# Nanobody substitutions against a Streptomyces zinc-ribbon protein

The nanobody covers a surface of helices and loops on its target, a zinc-ribbon domain-containing protein from Streptomyces. Aromatic and aliphatic side chains lie there among small polar residues, arginines and glycines.

Target sequence: MGYELRAQYAEGASPSSAGPLLEIWHMTEEGETQALCGRRLDPAAWTQPSTAWGTPAADPFCRECGVRYLRMGVG

Starting nanobody: QLQLVESGGGLVQAGGSLRLSCTASGSANVMGWFRQGPGKEREFVASILSITGTTYYVDSVKGRFTISRDNAKNTLYLQMNSLKSEDTAVYYCAAWSFVGGILVMHWGKGTRVTVSS

Numbering is sequential along each chain and follows no antibody scheme. All structures and changes in binding are computed predictions, with nothing measured at the bench. Each round starts from the baseline, the best design so far, and its substitutions carry forward only if the variant ranks higher.

## 1. Position 56

The binder takes histidine in place of Tyr56, which hydrogen-bonds to target Trp53 and lies against Trp53, Arg63, Gly66, Val67 and Leu70. The variant ranks worse and has no reliable pose. A smaller, more polar ring may suit this largely nonpolar patch less well.

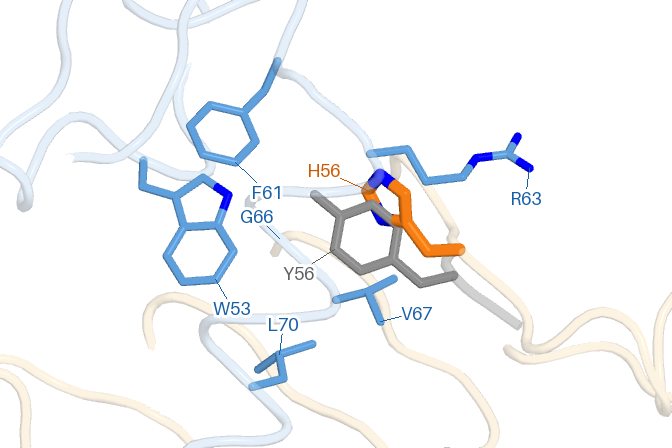
Histidine (orange) in place of binder Tyr56 (gray), with target residues including Trp53, Arg63 and Val67 in blue. Throughout, dashed lines are the polar contacts of just the one model drawn; some don't hold up in repeat predictions, and the text doesn't count them.

## 2. Position 105

Arginine goes in place of binder Met105, which only grazes target Val74. Computed binding goes up, and Arg105 joins the baseline.

The arginine hydrogen-bonds to the backbone of target Leu70, Arg71, Gly73 and Gly75 and rests on Gly73. Binder residues 103 and 105 now pair backbone to backbone with target Val74, while binder Trp107 bonds to the backbone of Gly75. The guanidinium group probably suits the carbonyl oxygens left exposed where the target's last helix ends.

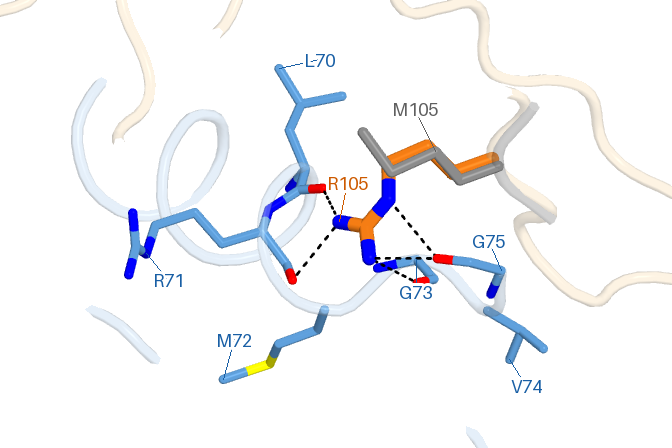
Arginine in place of binder Met105, beside target Leu70 through Gly75.

## 3. Position 105

Alanine stands in place of binder Arg105, whose side chain bonds to that stretch of target backbone. This design ranks lower. Ala105 keeps the contact with target Gly73 and the backbone pairing with Val74, but the side-chain bonds vanish, which likely explains the drop. Bonds from binder Thr55 to target Arg63 and from binder Trp107 to target Gly75 also go.

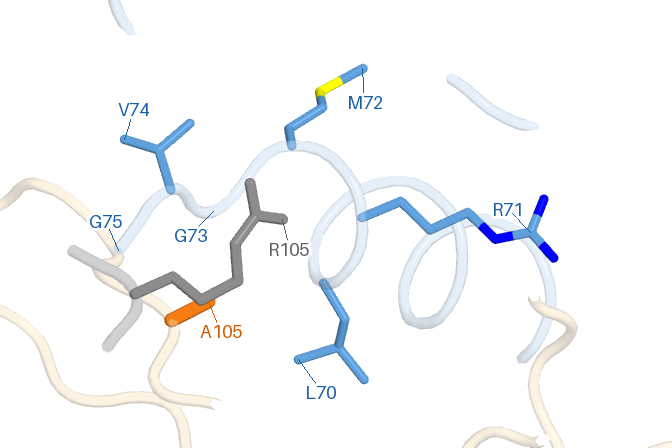
Alanine in place of binder Arg105, beside target Leu70 through Gly75.

## 4. Positions 98 and 103

The binder receives methionine in place of Phe98 and tyrosine in place of Leu103. Phe98 touches target Ser50, Thr51 and Tyr69, while Leu103 touches Tyr69 and pairs with the Val74 backbone. Computed binding goes down sharply. No dependable pose emerges, and the two effects cannot be separated.

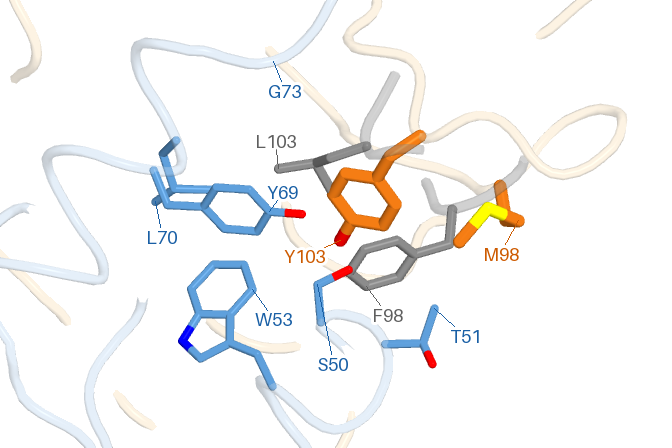
Methionine in place of binder Phe98 and tyrosine in place of Leu103, overlaid on the baseline pose near target Ser50, Thr51 and Tyr69.

## 5. Position 105

This round puts isoleucine in place of binder Arg105, the hydrogen-bond donor at the target's helix end. The variant ranks far worse and cannot be placed with confidence. Isoleucine has no side-chain donors, and its branching close to the backbone may also crowd the target's tail.

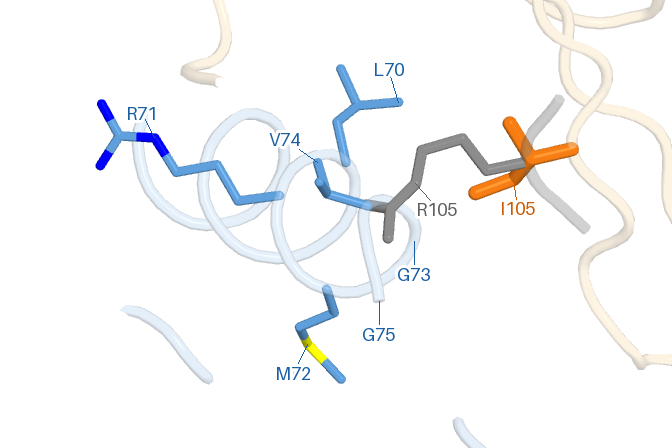
Isoleucine in place of binder Arg105, with target Leu70 through Gly75.

## 6. Position 105

Next comes tyrosine in place of binder Arg105, which reaches the backbone of target Leu70, Arg71, Gly73 and Gly75. The substitution is computed to be strongly unfavorable, and the pose is uncertain. A rigid, neutral ring probably cannot reproduce arginine's spread of hydrogen bonds.

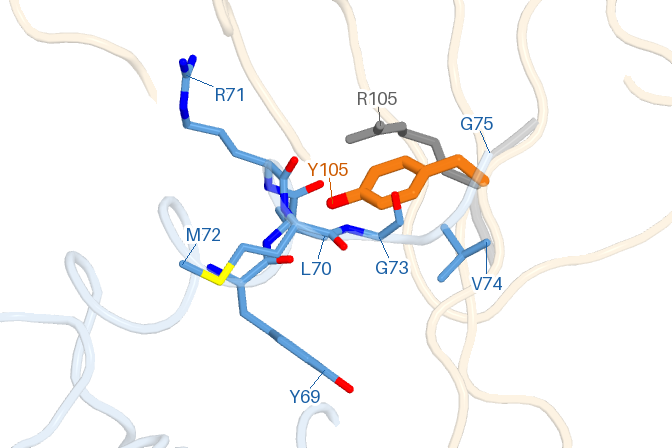
Tyrosine in place of binder Arg105, overlaid on the baseline pose beside target Tyr69 through Gly75.

## 7. Position 98

Tyrosine in place of binder Phe98 adds a hydroxyl to the ring lying against target Ser50, Thr51 and Tyr69. The design ranks far lower. The hydroxyl may lack room or a bonding partner, though no trustworthy pose is available to check this.

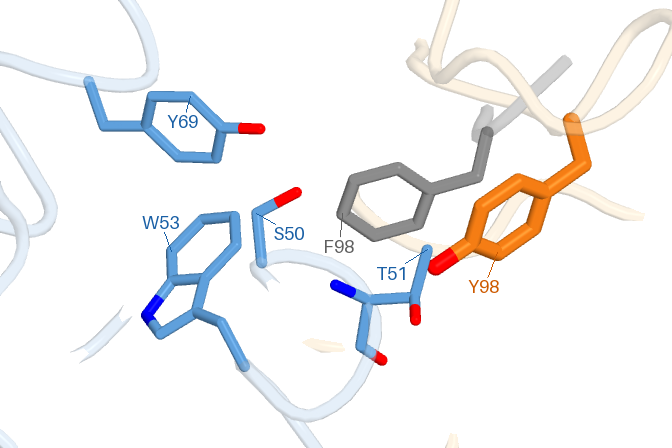
Tyrosine in place of binder Phe98, overlaid on the baseline pose near target Ser50, Thr51 and Tyr69.

## 8. Position 29

Histidine goes in place of binder Asn29, which has no consistent contact with the target. The variant ranks better, so His29 carries forward alongside Arg105.

His29 hydrogen-bonds to the backbone of target Trp53 and lies against Trp53 and Gly54. Elsewhere, binder Leu103 gains contact with target Gly73. The imidazole seems to span a gap that asparagine leaves open, offering both a polar group and a flat face.

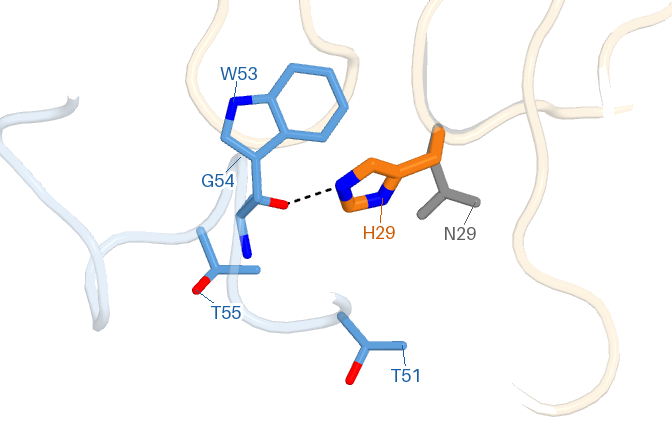
Histidine in place of binder Asn29, near target Trp53 and Gly54.

## 9. Position 103

The binder takes valine in place of Leu103, which now touches target Tyr69 and Gly73 and pairs with Val74. Computed binding goes down steeply, leaving no convincing pose. Valine is also hydrophobic, so its shorter reach or earlier branching is the likely cost.

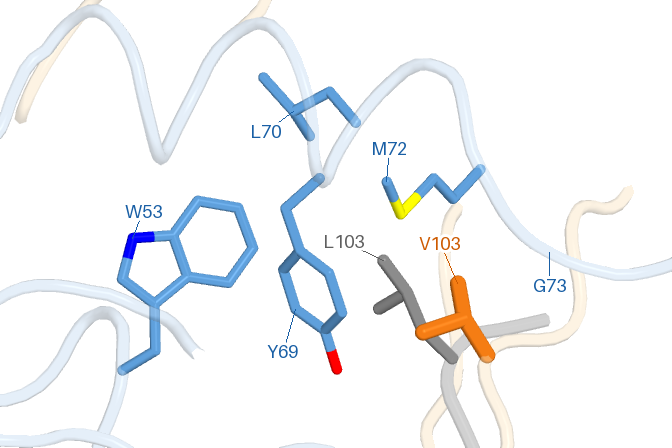
Valine in place of binder Leu103, near target Tyr69, Leu70 and Gly73.

## 10. Position 52

Valine stands in place of binder Thr52, which rests on target Thr55. The ranking is essentially unchanged, and the baseline keeps threonine. Val52 touches target Gly54, Thr55 and Pro56. The two side chains are similar in shape, and the hydroxyl appears to matter little here.

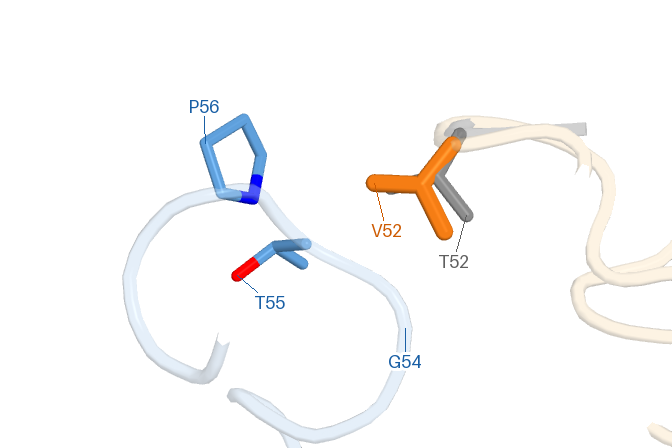
Valine in place of binder Thr52, beside target Gly54, Thr55 and Pro56.

## 11. Position 49

This round puts arginine in place of binder Leu49, which sits against target Trp53 and Gly54. The variant ranks far worse, with its placement unresolved. Burying a long, charged side chain against the tryptophan is probably costly.

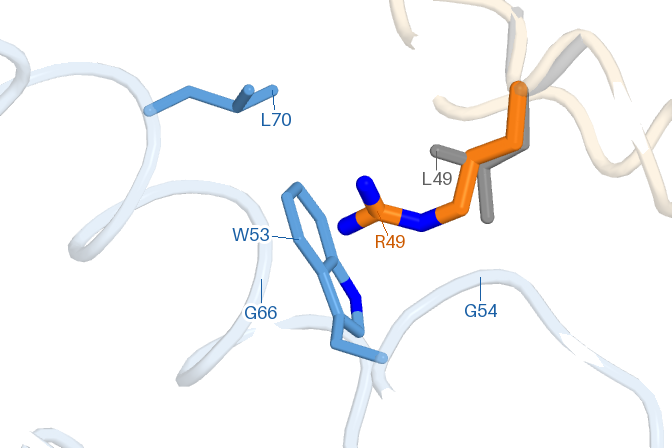
Arginine in place of binder Leu49, overlaid on the baseline pose near target Trp53 and Gly54.

## 12. Position 103

Histidine goes in place of binder Leu103, the neighbor of target Tyr69, Gly73 and Val74. This is computed to be very unfavorable, and no reliable pose results. Taken with valine, it suggests that the site needs both leucine's shape and its nonpolar character.

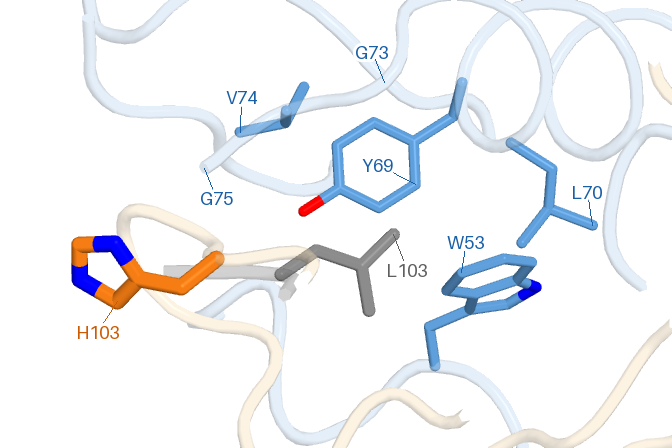
Histidine in place of binder Leu103, near target Tyr69, Gly73 and Val74.

## 13. Positions 30 and 103

The binder receives isoleucine in place of Val30, which touches target Trp53 and Leu70, and aspartate in place of Leu103, which meets target Tyr69, Gly73 and Val74. The pair ranks far lower.

Ile30 keeps valine's contacts. Asp103 hydrogen-bonds to target Tyr69 but loses leucine's packing and backbone pairing, and binder His29 lets go of the target. New contacts from binder Ser47 to target Leu70 and from Arg105 to the target Met72 backbone do not compensate. A charge at 103 is a plausible cause, though neither substitution is isolated.

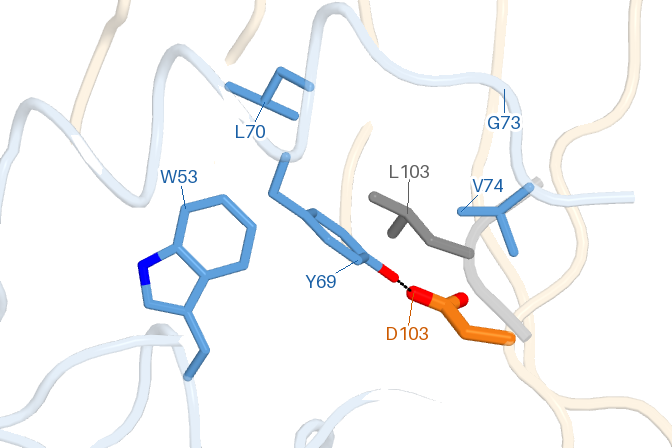
Aspartate in place of binder Leu103, near target Tyr69, Gly73 and Val74.

## 14. Position 105

Asparagine stands in place of binder Arg105, which bonds to the target's helix end and tail. Computed binding goes down. Asn105 touches target Val74 and bonds only to the backbone of Gly75, while binder Leu103 loses target Gly73. The amide is polar but appears too short to reach the helix end.

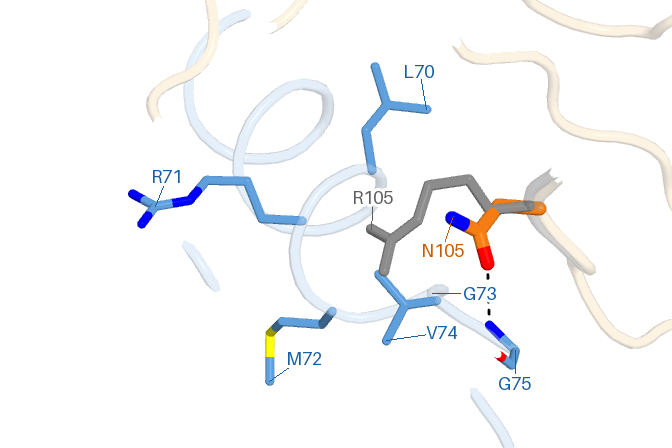
Asparagine in place of binder Arg105, beside target Leu70 through Gly75.

## 15. Positions 96 and 98

The binder takes valine in place of Trp96 and tyrosine in place of Phe98. Trp96 lies on target Leu70 and bonds to its backbone, and Phe98 touches target Ser50, Thr51 and Tyr69. The design ranks far worse.

The pose shifts, with Val96 against target Trp53, Tyr69 and Leu70 and Tyr98 touching only Thr51. Binder Phe34 and Arg42 gain contacts as His29 loses its own. Tyr98 alone is already very unfavorable in round 7, so the effect of Val96 remains unclear.

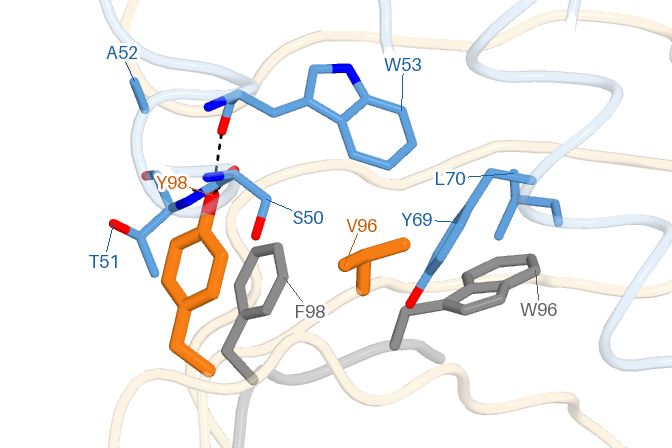
Valine in place of binder Trp96 and tyrosine in place of Phe98, near target Thr51, Trp53, Tyr69 and Leu70.

## 16. Positions 98 and 105

This round combines tryptophan in place of binder Phe98, beside target Ser50, Thr51 and Tyr69, with histidine in place of binder Arg105, bonded to the target's tail. Computed binding goes down a long way, and the pose is undetermined. Tryptophan may be too bulky or histidine too short, but the pair cannot show which.

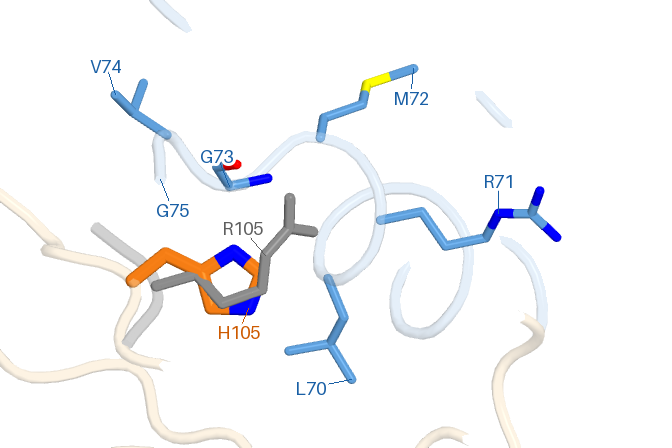
Histidine in place of binder Arg105, overlaid on the baseline pose beside target Leu70 through Gly75.

## 17. Positions 29 and 98

The binder receives tryptophan in place of His29, which engages target Trp53 and Gly54, and proline in place of Phe98, which meets target Ser50, Thr51 and Tyr69. The variant ranks much lower and yields no credible pose. Proline could distort the binder's loop and tryptophan could disrupt the hydrogen bond at 29, so either may be responsible.

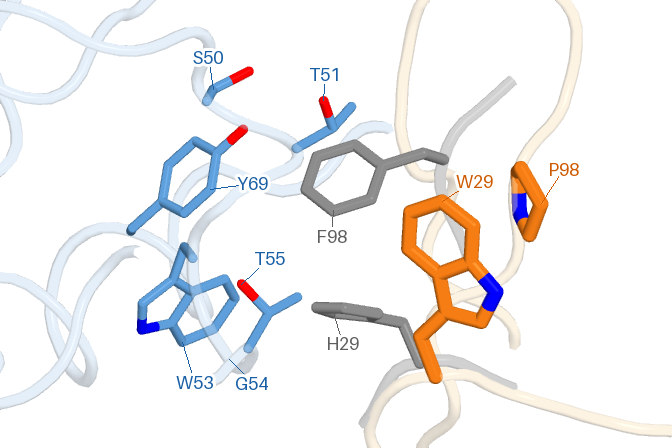
Tryptophan in place of binder His29 and proline in place of Phe98, overlaid on the baseline pose near target Thr51, Trp53, Gly54 and Tyr69.

## 18. Positions 30 and 56

Alanine goes in place of binder Val30, which touches target Trp53 and Leu70, and leucine in place of binder Tyr56, which in this baseline touches only target Arg63. The design ranks far higher, and both substitutions enter the baseline.

Ala30 only brushes target Leu70, while Leu56 nestles against target Phe61, Arg63, Gly66 and Val67. Binder Leu49 trades target Gly54 for Phe61, binder Thr54 also reaches Phe61, and Leu103 gains target Leu70. Leucine is compact without the polarity of the histidine in round 1, and the two smaller side chains may let the nonpolar surfaces settle together. Neither can be credited alone.

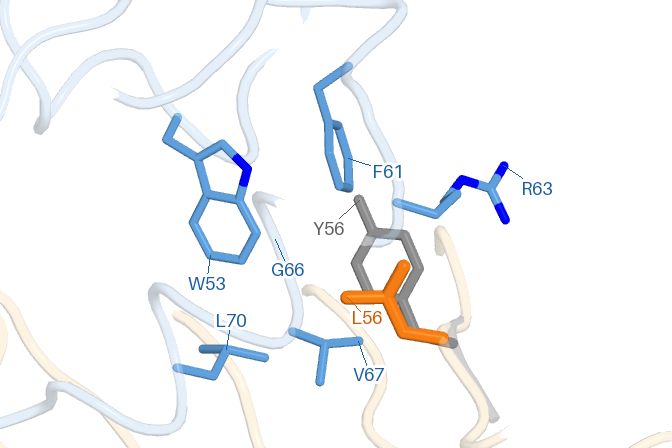
Leucine in place of binder Tyr56, near target Phe61, Arg63, Gly66 and Val67.

## 19. Positions 97 and 105

The binder takes glutamate in place of Ser97, which has no lasting target contact, and tyrosine in place of Arg105, still bonded to the target's helix end and tail. The variant ranks worse.

Glu97 makes no steady contact either. Tyr105 lies along target Gly73, Val74 and Gly75 and keeps the backbone pairing, but lacks arginine's side-chain bonds. Binder Leu56 and Val104 gain contacts while Ile102 and Trp107 lose theirs. The missing arginine bonds are the likely cause, in line with round 6, although glutamate may contribute.

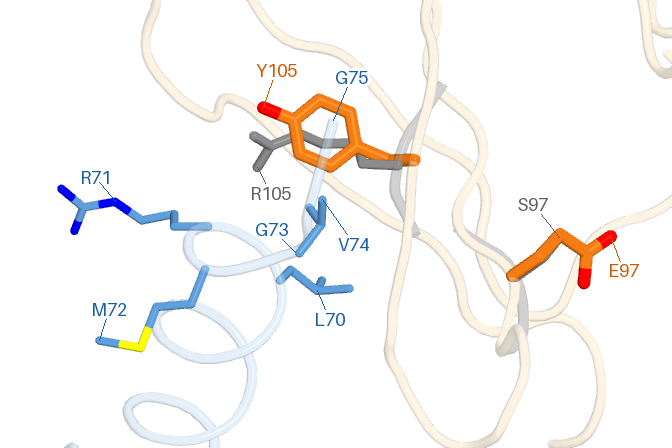
Glutamate in place of binder Ser97 and tyrosine in place of Arg105, with target Leu70 through Gly75.

## What the predictions favor

The best design overall comes from round 18 and ranks far better than the start. It carries His29, Ala30, Leu56 and Arg105, and its interface is predicted with confidence.

Final nanobody: QLQLVESGGGLVQAGGSLRLSCTASGSAHAMGWFRQGPGKEREFVASILSITGTTLYVDSVKGRFTISRDNAKNTLYLQMNSLKSEDTAVYYCAAWSFVGGILVRHWGKGTRVTVSS

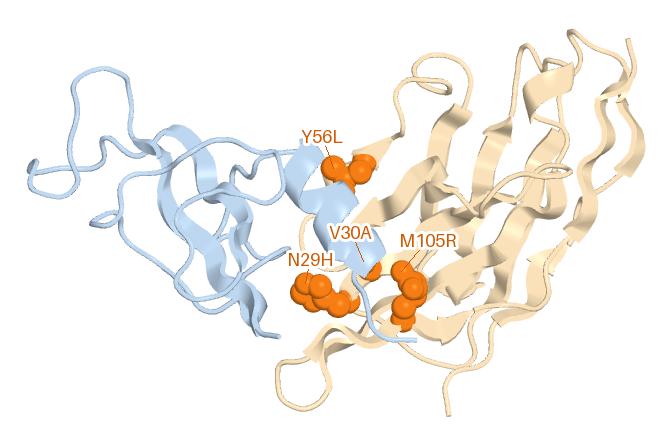
The final complex, with the target pale blue, the binder pale orange and side chains that differ from the start as orange spheres.

At the target's helix end and tail, the predictions favor a long hydrogen-bond donor, arginine, at binder position 105. Against target Tyr69 they favor closely fitting nonpolar side chains, phenylalanine at 98 and leucine at 103. Histidine at 29 suits the backbone of target Trp53.

Across target Trp53, Phe61, Val67 and Leu70, the preferred binder surface is hydrophobic, with leucine at 49 and leucine at 56 combined with alanine at 30. Binder Phe44 and Trp96 also cover this patch, though neither is tested alone. Position 52 accepts threonine or valine.

The substitutions to avoid, as computed, are shorter or uncharged residues at 105, an added hydroxyl at 98, shorter or polar side chains at 103, histidine at 56 and arginine at 49.